# Designing a minibinder for a Pandoraea phage tail assembly chaperone

The target is a phage tail assembly chaperone from Pandoraea.

Target sequence: MPFIVALSPTYKFPVKFSVPDENGDAQEHDFMAVFKRCTVDEATEYGKGTTVDLARHVLVDWDGVYATKDAPLVFSDENVARLLSIPQAAAGVARAFWASFQEASAKN

Starting minibinder: SKENDVVLFMAYVISGIYKRPEKTEKFIKKIRKLLKKATKPEAAFLEYLLALLTGESGFDQGKVISELVKMTKEEREKLAKKILN

Predicted starting complex, target first:
């Protein structure tokens, strides 16, 4: 299927992670990240920092993150810091980014 | 560059793990077994993978990259097979 389209500067990719609840039971969470489309050089540069540093560089928006059951958490520098202060969420973003970076496009 | 090659290797292995979420516990167990005999560069990467899978943040990815550049391409490929197979 030869359809050639200029690649967008960003792309969506699911982030999945688990956090223990008050009883210690792992609860699964997910949201849709919007990642910067990085070159290999950019990914290498961003990969020289911590997991949180990487996430801050590559995460440019999200969908499906909530402050409360009925209130979305607005994407902002402050709220990114709040999300990434959760170790499992930060690790989840990093896993998703690396997986998305290697994923071959099935639909161009 | 050697650092670009390492980053591509890291992404390759992490993507392989990510594609099979039902095997996550098996990957964790295998990584812990591999750590018992790991060289220093191998251990740096394996500990990073374990941190990513268990949700332990604060790892310095730069140190992982600096260790992995010390491995040959063949050594990295062999490690990937041990993790993914």
């Amino acid at each position: 299927m030869p359809f050639i389209v200029a690649l967008s500067p960003t792309y969506k990719f699911p982030v999945k992670f688990s956090v223990p609840d008050e009883n210690g039971d792992a609860q699964e969470h997910d949201f849709m990240a919007v990642f910067k489309r990085c070159t290999v050089d950019e990914a290498t540069e961003y990969g020289k920092g911590t997991t949180v540093d990487l996430a801050r560089h590559v995460l440019v928006d999200w969908d499906g993150v909530y402050a409360t059951k009925d209130a979305p958490l607005v994407f902002s520098d402050e709220n990114v810091a709040r999300l990434l202060s959760i170790p499992q969420a930060a690790a989840g973003v990093a896993r998703a980014f690396w997986a998305s970076f290697q994923e071959a496009s099935a639909k161009n | 560059s050697k650092e670009n090659d390492v980053v591509l290797f890291m992404a390759y292995v992490i993507s392989g793990i990510y594609k099979r979420p039902e095997k996550t516990e098996k990957f964790i167990k295998k990584i812990r077994k591999l750590l018992k005999k790991a060289t220093k560069p191998e251990a740096a990467f394996l500990e990073y993978l374990l941190a990513l899978l268990t949700g332990e943040s604060g790892f310095d990815q730069g140190k992982v990259i600096s260790e992995l550049v010390k491995m040959t391409k063949e050594e990295r490929e062999k490690l990937a097979k041990k993790i993914l197979n």

Every structure and binding effect described here is computed rather than measured.

## The helices and loop around target R95 and W98

What is the verdict on L52D? Detrimental, by prediction. L52, in binder helix 3, rests against target R95 and hydrogen-bonds to it through the backbone. Aspartate trades that bond for a salt bridge, while binder Y48 loses its hydrogen bond to target W98. The charge pair seems a poor substitute for a nonpolar side chain. The starting design remains the parent sequence, the best so far and the basis for the next mutant.

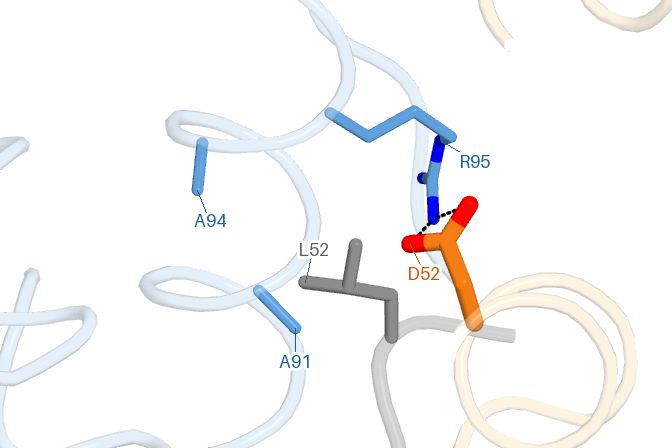
L52D beside target A91, A94 and R95, with the old side chain in gray, the new one in orange and target residues in blue. In every panel, a dashed line is a polar contact in that particular model; the text counts only contacts that most of the models share.

What does A11W+Y18F+L53Y+D60F do to binding? Predicted binding weakens. Binder W11 settles against target W98 and F101, and F60 against target K48, G49 and T50. However, F18 lacks the hydroxyl that reached the backbone of target P14, and it also lets go of target F13 and A99. That may outweigh the added packing, though no mutation is isolated.

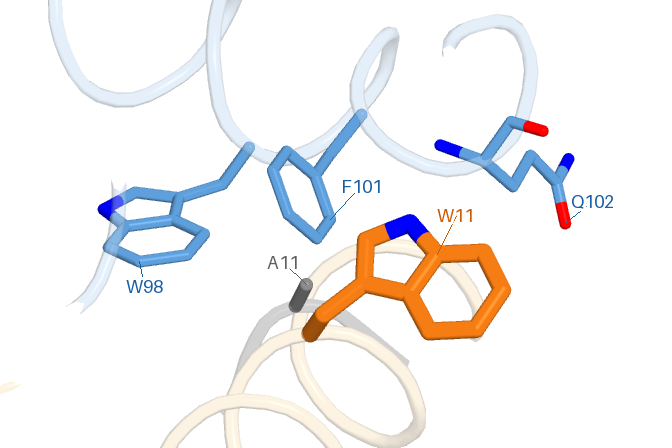
A11W with target W98, F101 and Q102.

Will G58Q+G62Q let the binder engage more strongly? No, less strongly, according to the model. In the binder's loop, G62 forms backbone hydrogen bonds with target G47 and K48. Q62 keeps only the bond to K48, and Q58 merely grazes the target. Glycine's small size may help the two backbones meet.

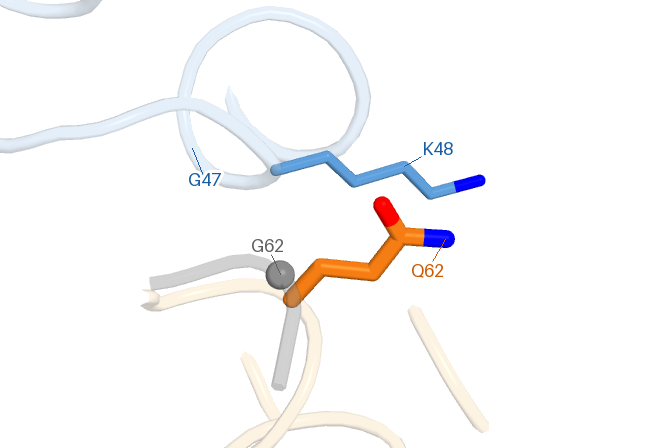
G62Q with target G47 and K48.

How does Y18W+G58L fare? It is predicted to be beneficial and becomes the parent sequence. W18, in binder helix 1, gives up tyrosine's hydrogen bond but spreads its larger ring across target F13, P14, R95 and A99. Binder L58 only brushes target T50 and V52. The broader packing at 18 is a plausible cause, but either mutation could contribute.

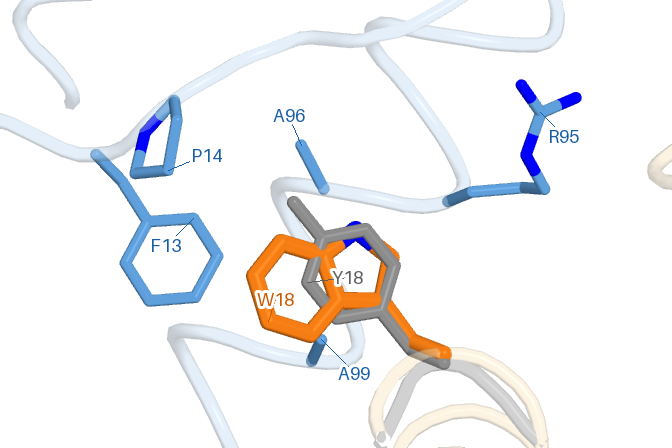
Y18W with target F13, P14, R95, A96 and A99.

What consequence does L52I have? Essentially none for computed binding, so the parent sequence keeps leucine. Isoleucine preserves both the packing and the backbone hydrogen bond with target R95, suggesting that either branched nonpolar side chain will do.

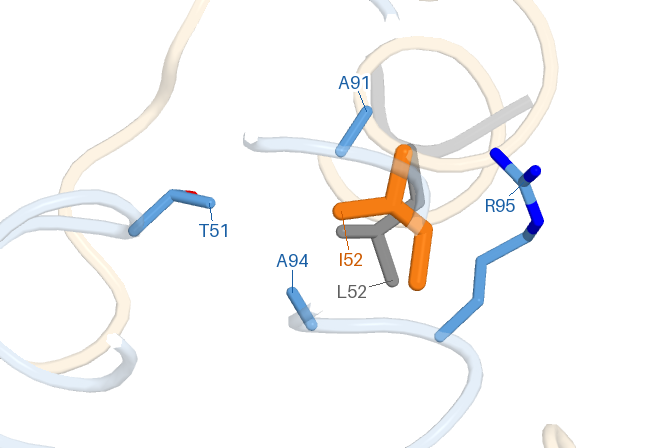
L52I with target T51, A91, A94 and R95.

Does A11P+Q61A give a tighter hold? No, the predicted hold is looser. Binder Q61 lies against target G47, T50 and L54 and hydrogen-bonds to the target backbone at G49 and T50. Alanine retains only the backbone-to-backbone bond with G49. Binder P11 adds contact with target F101, but proline tends to disrupt helices, so both mutations are suspects.

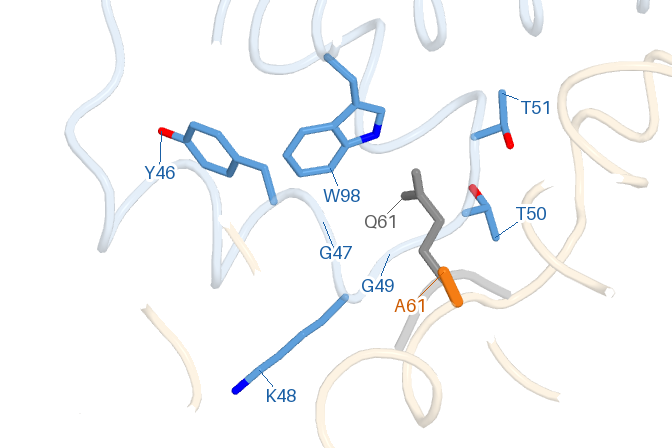
Q61A with target Y46 through T51 and W98.

What is the verdict on E3I+L8H+I14V+S15H? About neutral in the model, and the mutant is not kept. Binder H15 gains a hydrogen bond to target E103, and V14 maintains isoleucine's contacts with target R95 and W98. Meanwhile, binder position 3 loses its salt bridge to target K48, H8 loosens from target V40, and N4 drops its hydrogen bonds to target D41 and T44. The gains and losses may cancel.

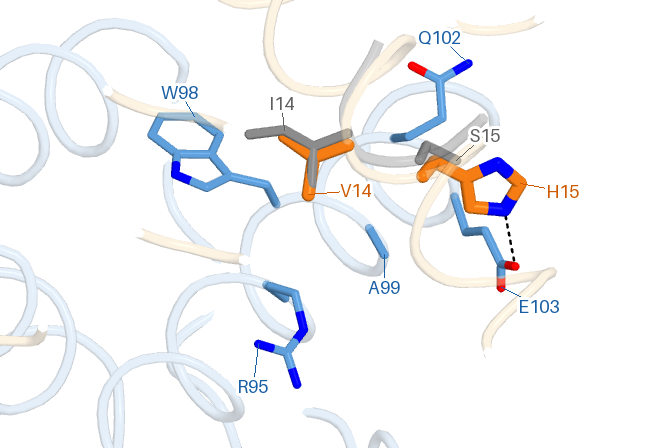
I14V+S15H with target R95, W98, A99, Q102 and E103.

## The patch around target K48

How does D60K affect binding? Predicted binding becomes stronger, and this mutant is the new parent sequence. Binder D60 only skims target K48 and G49, and K60 makes no lasting contact. The changes lie nearby: binder L58 now meets target T51 and binder I65 meets target K48, while some of the loop's hydrogen bonds to the target backbone disappear. The benefit may be indirect, arising from how the loop sits.

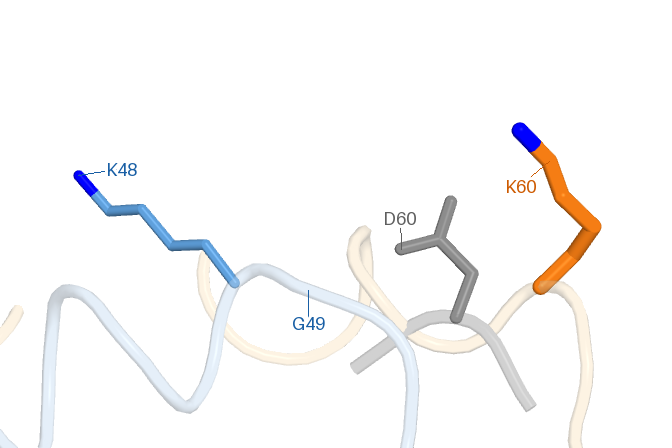
D60K with target K48 and G49.

Will E3D+F9Y strengthen the interaction? No, it is expected to weaken it. The shorter D3 still pairs with target K48, and binder position 9 has no stable target contact with either ring. Binder W18 loses its packing against target R95, but the contacts offer no clear link to these mutations.

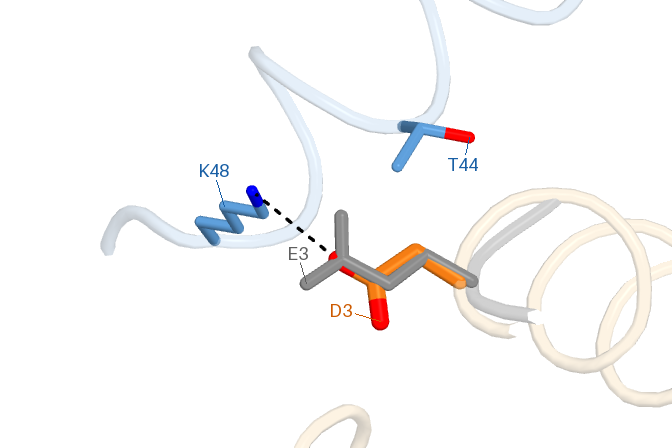
E3D with target T44 and K48.

## The middle of helix 1 and the loop near target T51

How does A11E+G55S turn out? Strongly detrimental in the prediction. Binder A11 sits lightly against target W98 and F101, and G55 near target P87, Q88 and A91. The mutant cannot be placed reliably on the target, so its contacts are unknown. A charge beside aromatic rings could be costly, as could losing a flexible glycine.

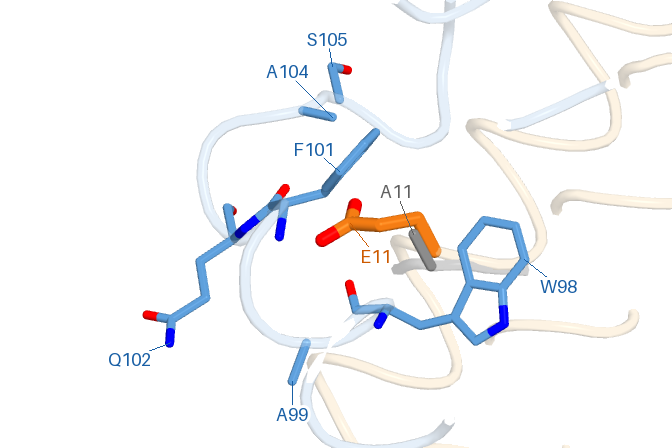
A11E with target W98, A99, F101 and Q102.

What happens to binding with L58F? Modelled binding becomes weaker. Binder L58 nestles against target T51 and P87, whereas phenylalanine finds no consistent partner. Being hydrophobic is apparently not enough here, and the rigid ring may be the wrong shape.

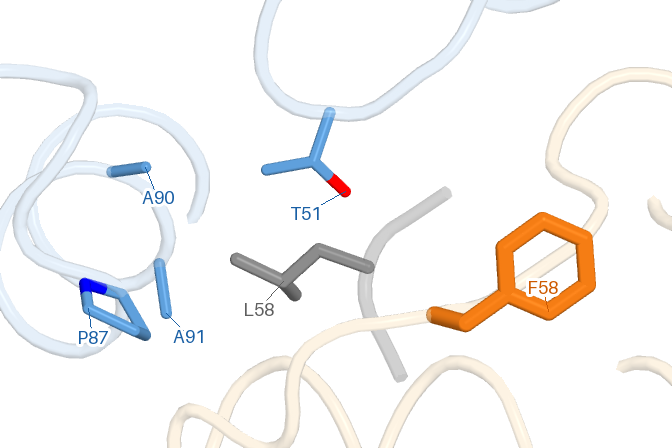
L58F with target T51, P87, A90 and A91.

Can F59V improve the binder's grip? No, predicted binding is far weaker. Binder F59 has no persistent target contact, valine only grazes target T51, and binder I65 slips off target K48. These small changes do not explain so large a drop. Perhaps the ring supports the loop's shape in a way valine cannot.

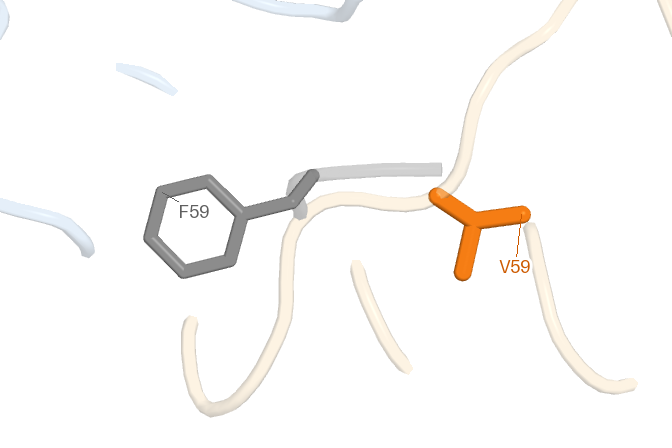
F59V, with the old binder laid onto the new pose and no target residue close enough to draw.

What is the verdict on A11I+Y12F? Highly detrimental, as computed. Binder I11 presses against target W98 and F101, which alanine hardly reaches, and position 12 still has no regular target contact. Along the same helix, V7 loses target A43 and S15 loses target A99. Extra bulk at 11 may shift the helix, although Y12F cannot be ruled out.

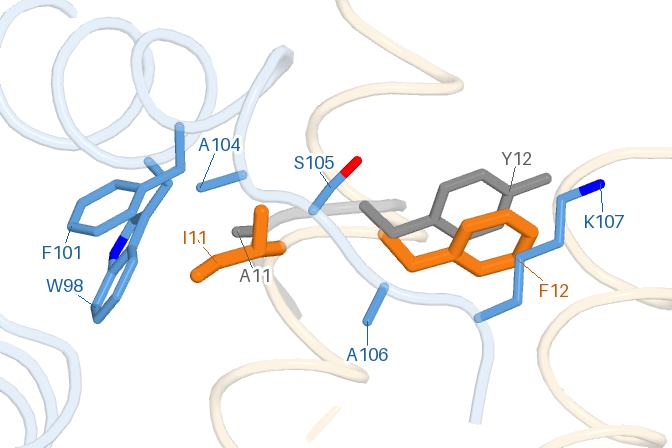
A11I+Y12F with target W98, F101 and A104 through K107.

What consequence does E3S+D5I+F9M+L58K have? Predicted binding becomes much weaker. Binder S3 cannot form glutamate's salt bridge with target K48, and K58 abandons leucine's packing against target T51 and P87. Binder I65 also leaves target G47 and K48. These losses plausibly add up, while positions 5 and 9, which have no settled target contacts, could affect the binder's own fold.

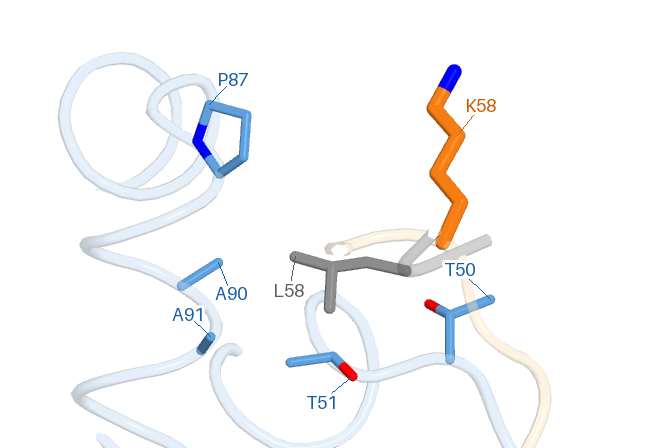
L58K with target T50, T51, P87, A90 and A91.

## The target helix carrying R95 and Q102

Will Y12K+W18E+F59H+S66K let the binder engage more strongly? Yes, by prediction, and it becomes the parent sequence. Binder E18 gives up tryptophan's contacts with target F13 and P14, but stays against target R95 and A99 and adds a salt bridge to R95. Unlike the tyrosine it replaces, K12 leans on target Q102 and hydrogen-bonds to it through its backbone. Binder H59 and K66 make no sustained target contact. The new polar interactions are a likely explanation, though no single mutation can take the credit.

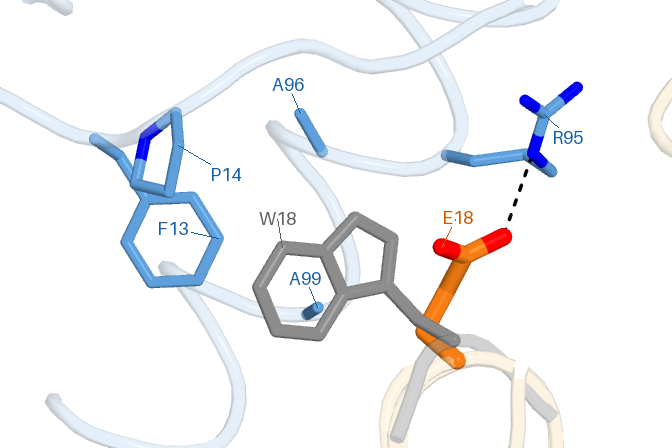
W18E with target F13, P14, R95, A96 and A99.

How does L52K fare? The prediction is severely detrimental, and no dependable bound arrangement emerges. Lysine would put a positive charge where leucine lies against the positively charged target R95. Since aspartate also hurts and isoleucine is tolerated, this binder position appears to need a nonpolar side chain.

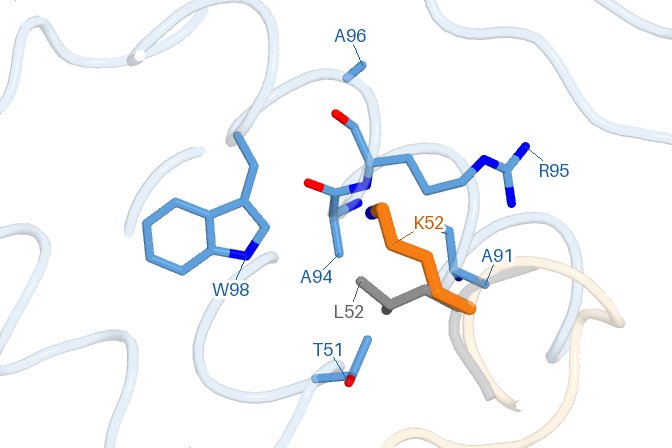
L52K laid onto the earlier design's pose, with target T51, A91, A94, R95, A96 and W98.

## What this target wants from a binder

The best design overall is the Y12K+W18E+F59H+S66K mutant, which also inherits G58L and D60K. It is predicted to bind far better than the starting design, with a confidently modelled interface.

Final sequence: SKENDVVLFMAKVISGIEKRPEKTEKFIKKIRKLLKKATKPEAAFLEYLLALLTGESLHKQGKVIKELVKMTKEEREKLAKKILN

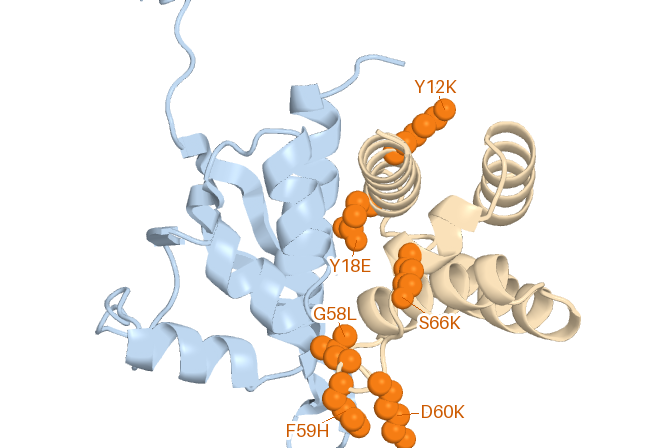
The whole final complex, with the target in pale blue, the binder in pale orange and side chains that differ from the start as orange spheres.

The predictions favor a helix 1 with polar ends and a largely nonpolar face between them. Acidic E3 and E18 pair with target K48 and R95, and N4 hydrogen-bonds to target D41 and T44. Binder V7, L8 and I14 together cover target V40, W98 and F101, while K12 and S15 meet target Q102. Small alanine looks safest at binder position 11: every replacement appears in a poorer mutant, though none is tested alone.

In helix 3, the favored design keeps Y48 for its hydrogen bond to target W98, and either leucine or isoleucine suits position 52. Further along the binder, the predictions favor leucine at 58 against target T51 and P87, a ring over valine at 59, and lysine over aspartate at 60. They also support keeping polar Q61, which ends up hydrogen-bonded to target T51, along with compact G62 and nonpolar I65, the latter against target G47 and K48.

The changes they argue against most directly are a charge of either sign at binder position 52, phenylalanine at 58 and valine at 59. Loop residues deserve care even when they hardly touch the target, since single mutations at 59 and 60 both change predicted binding.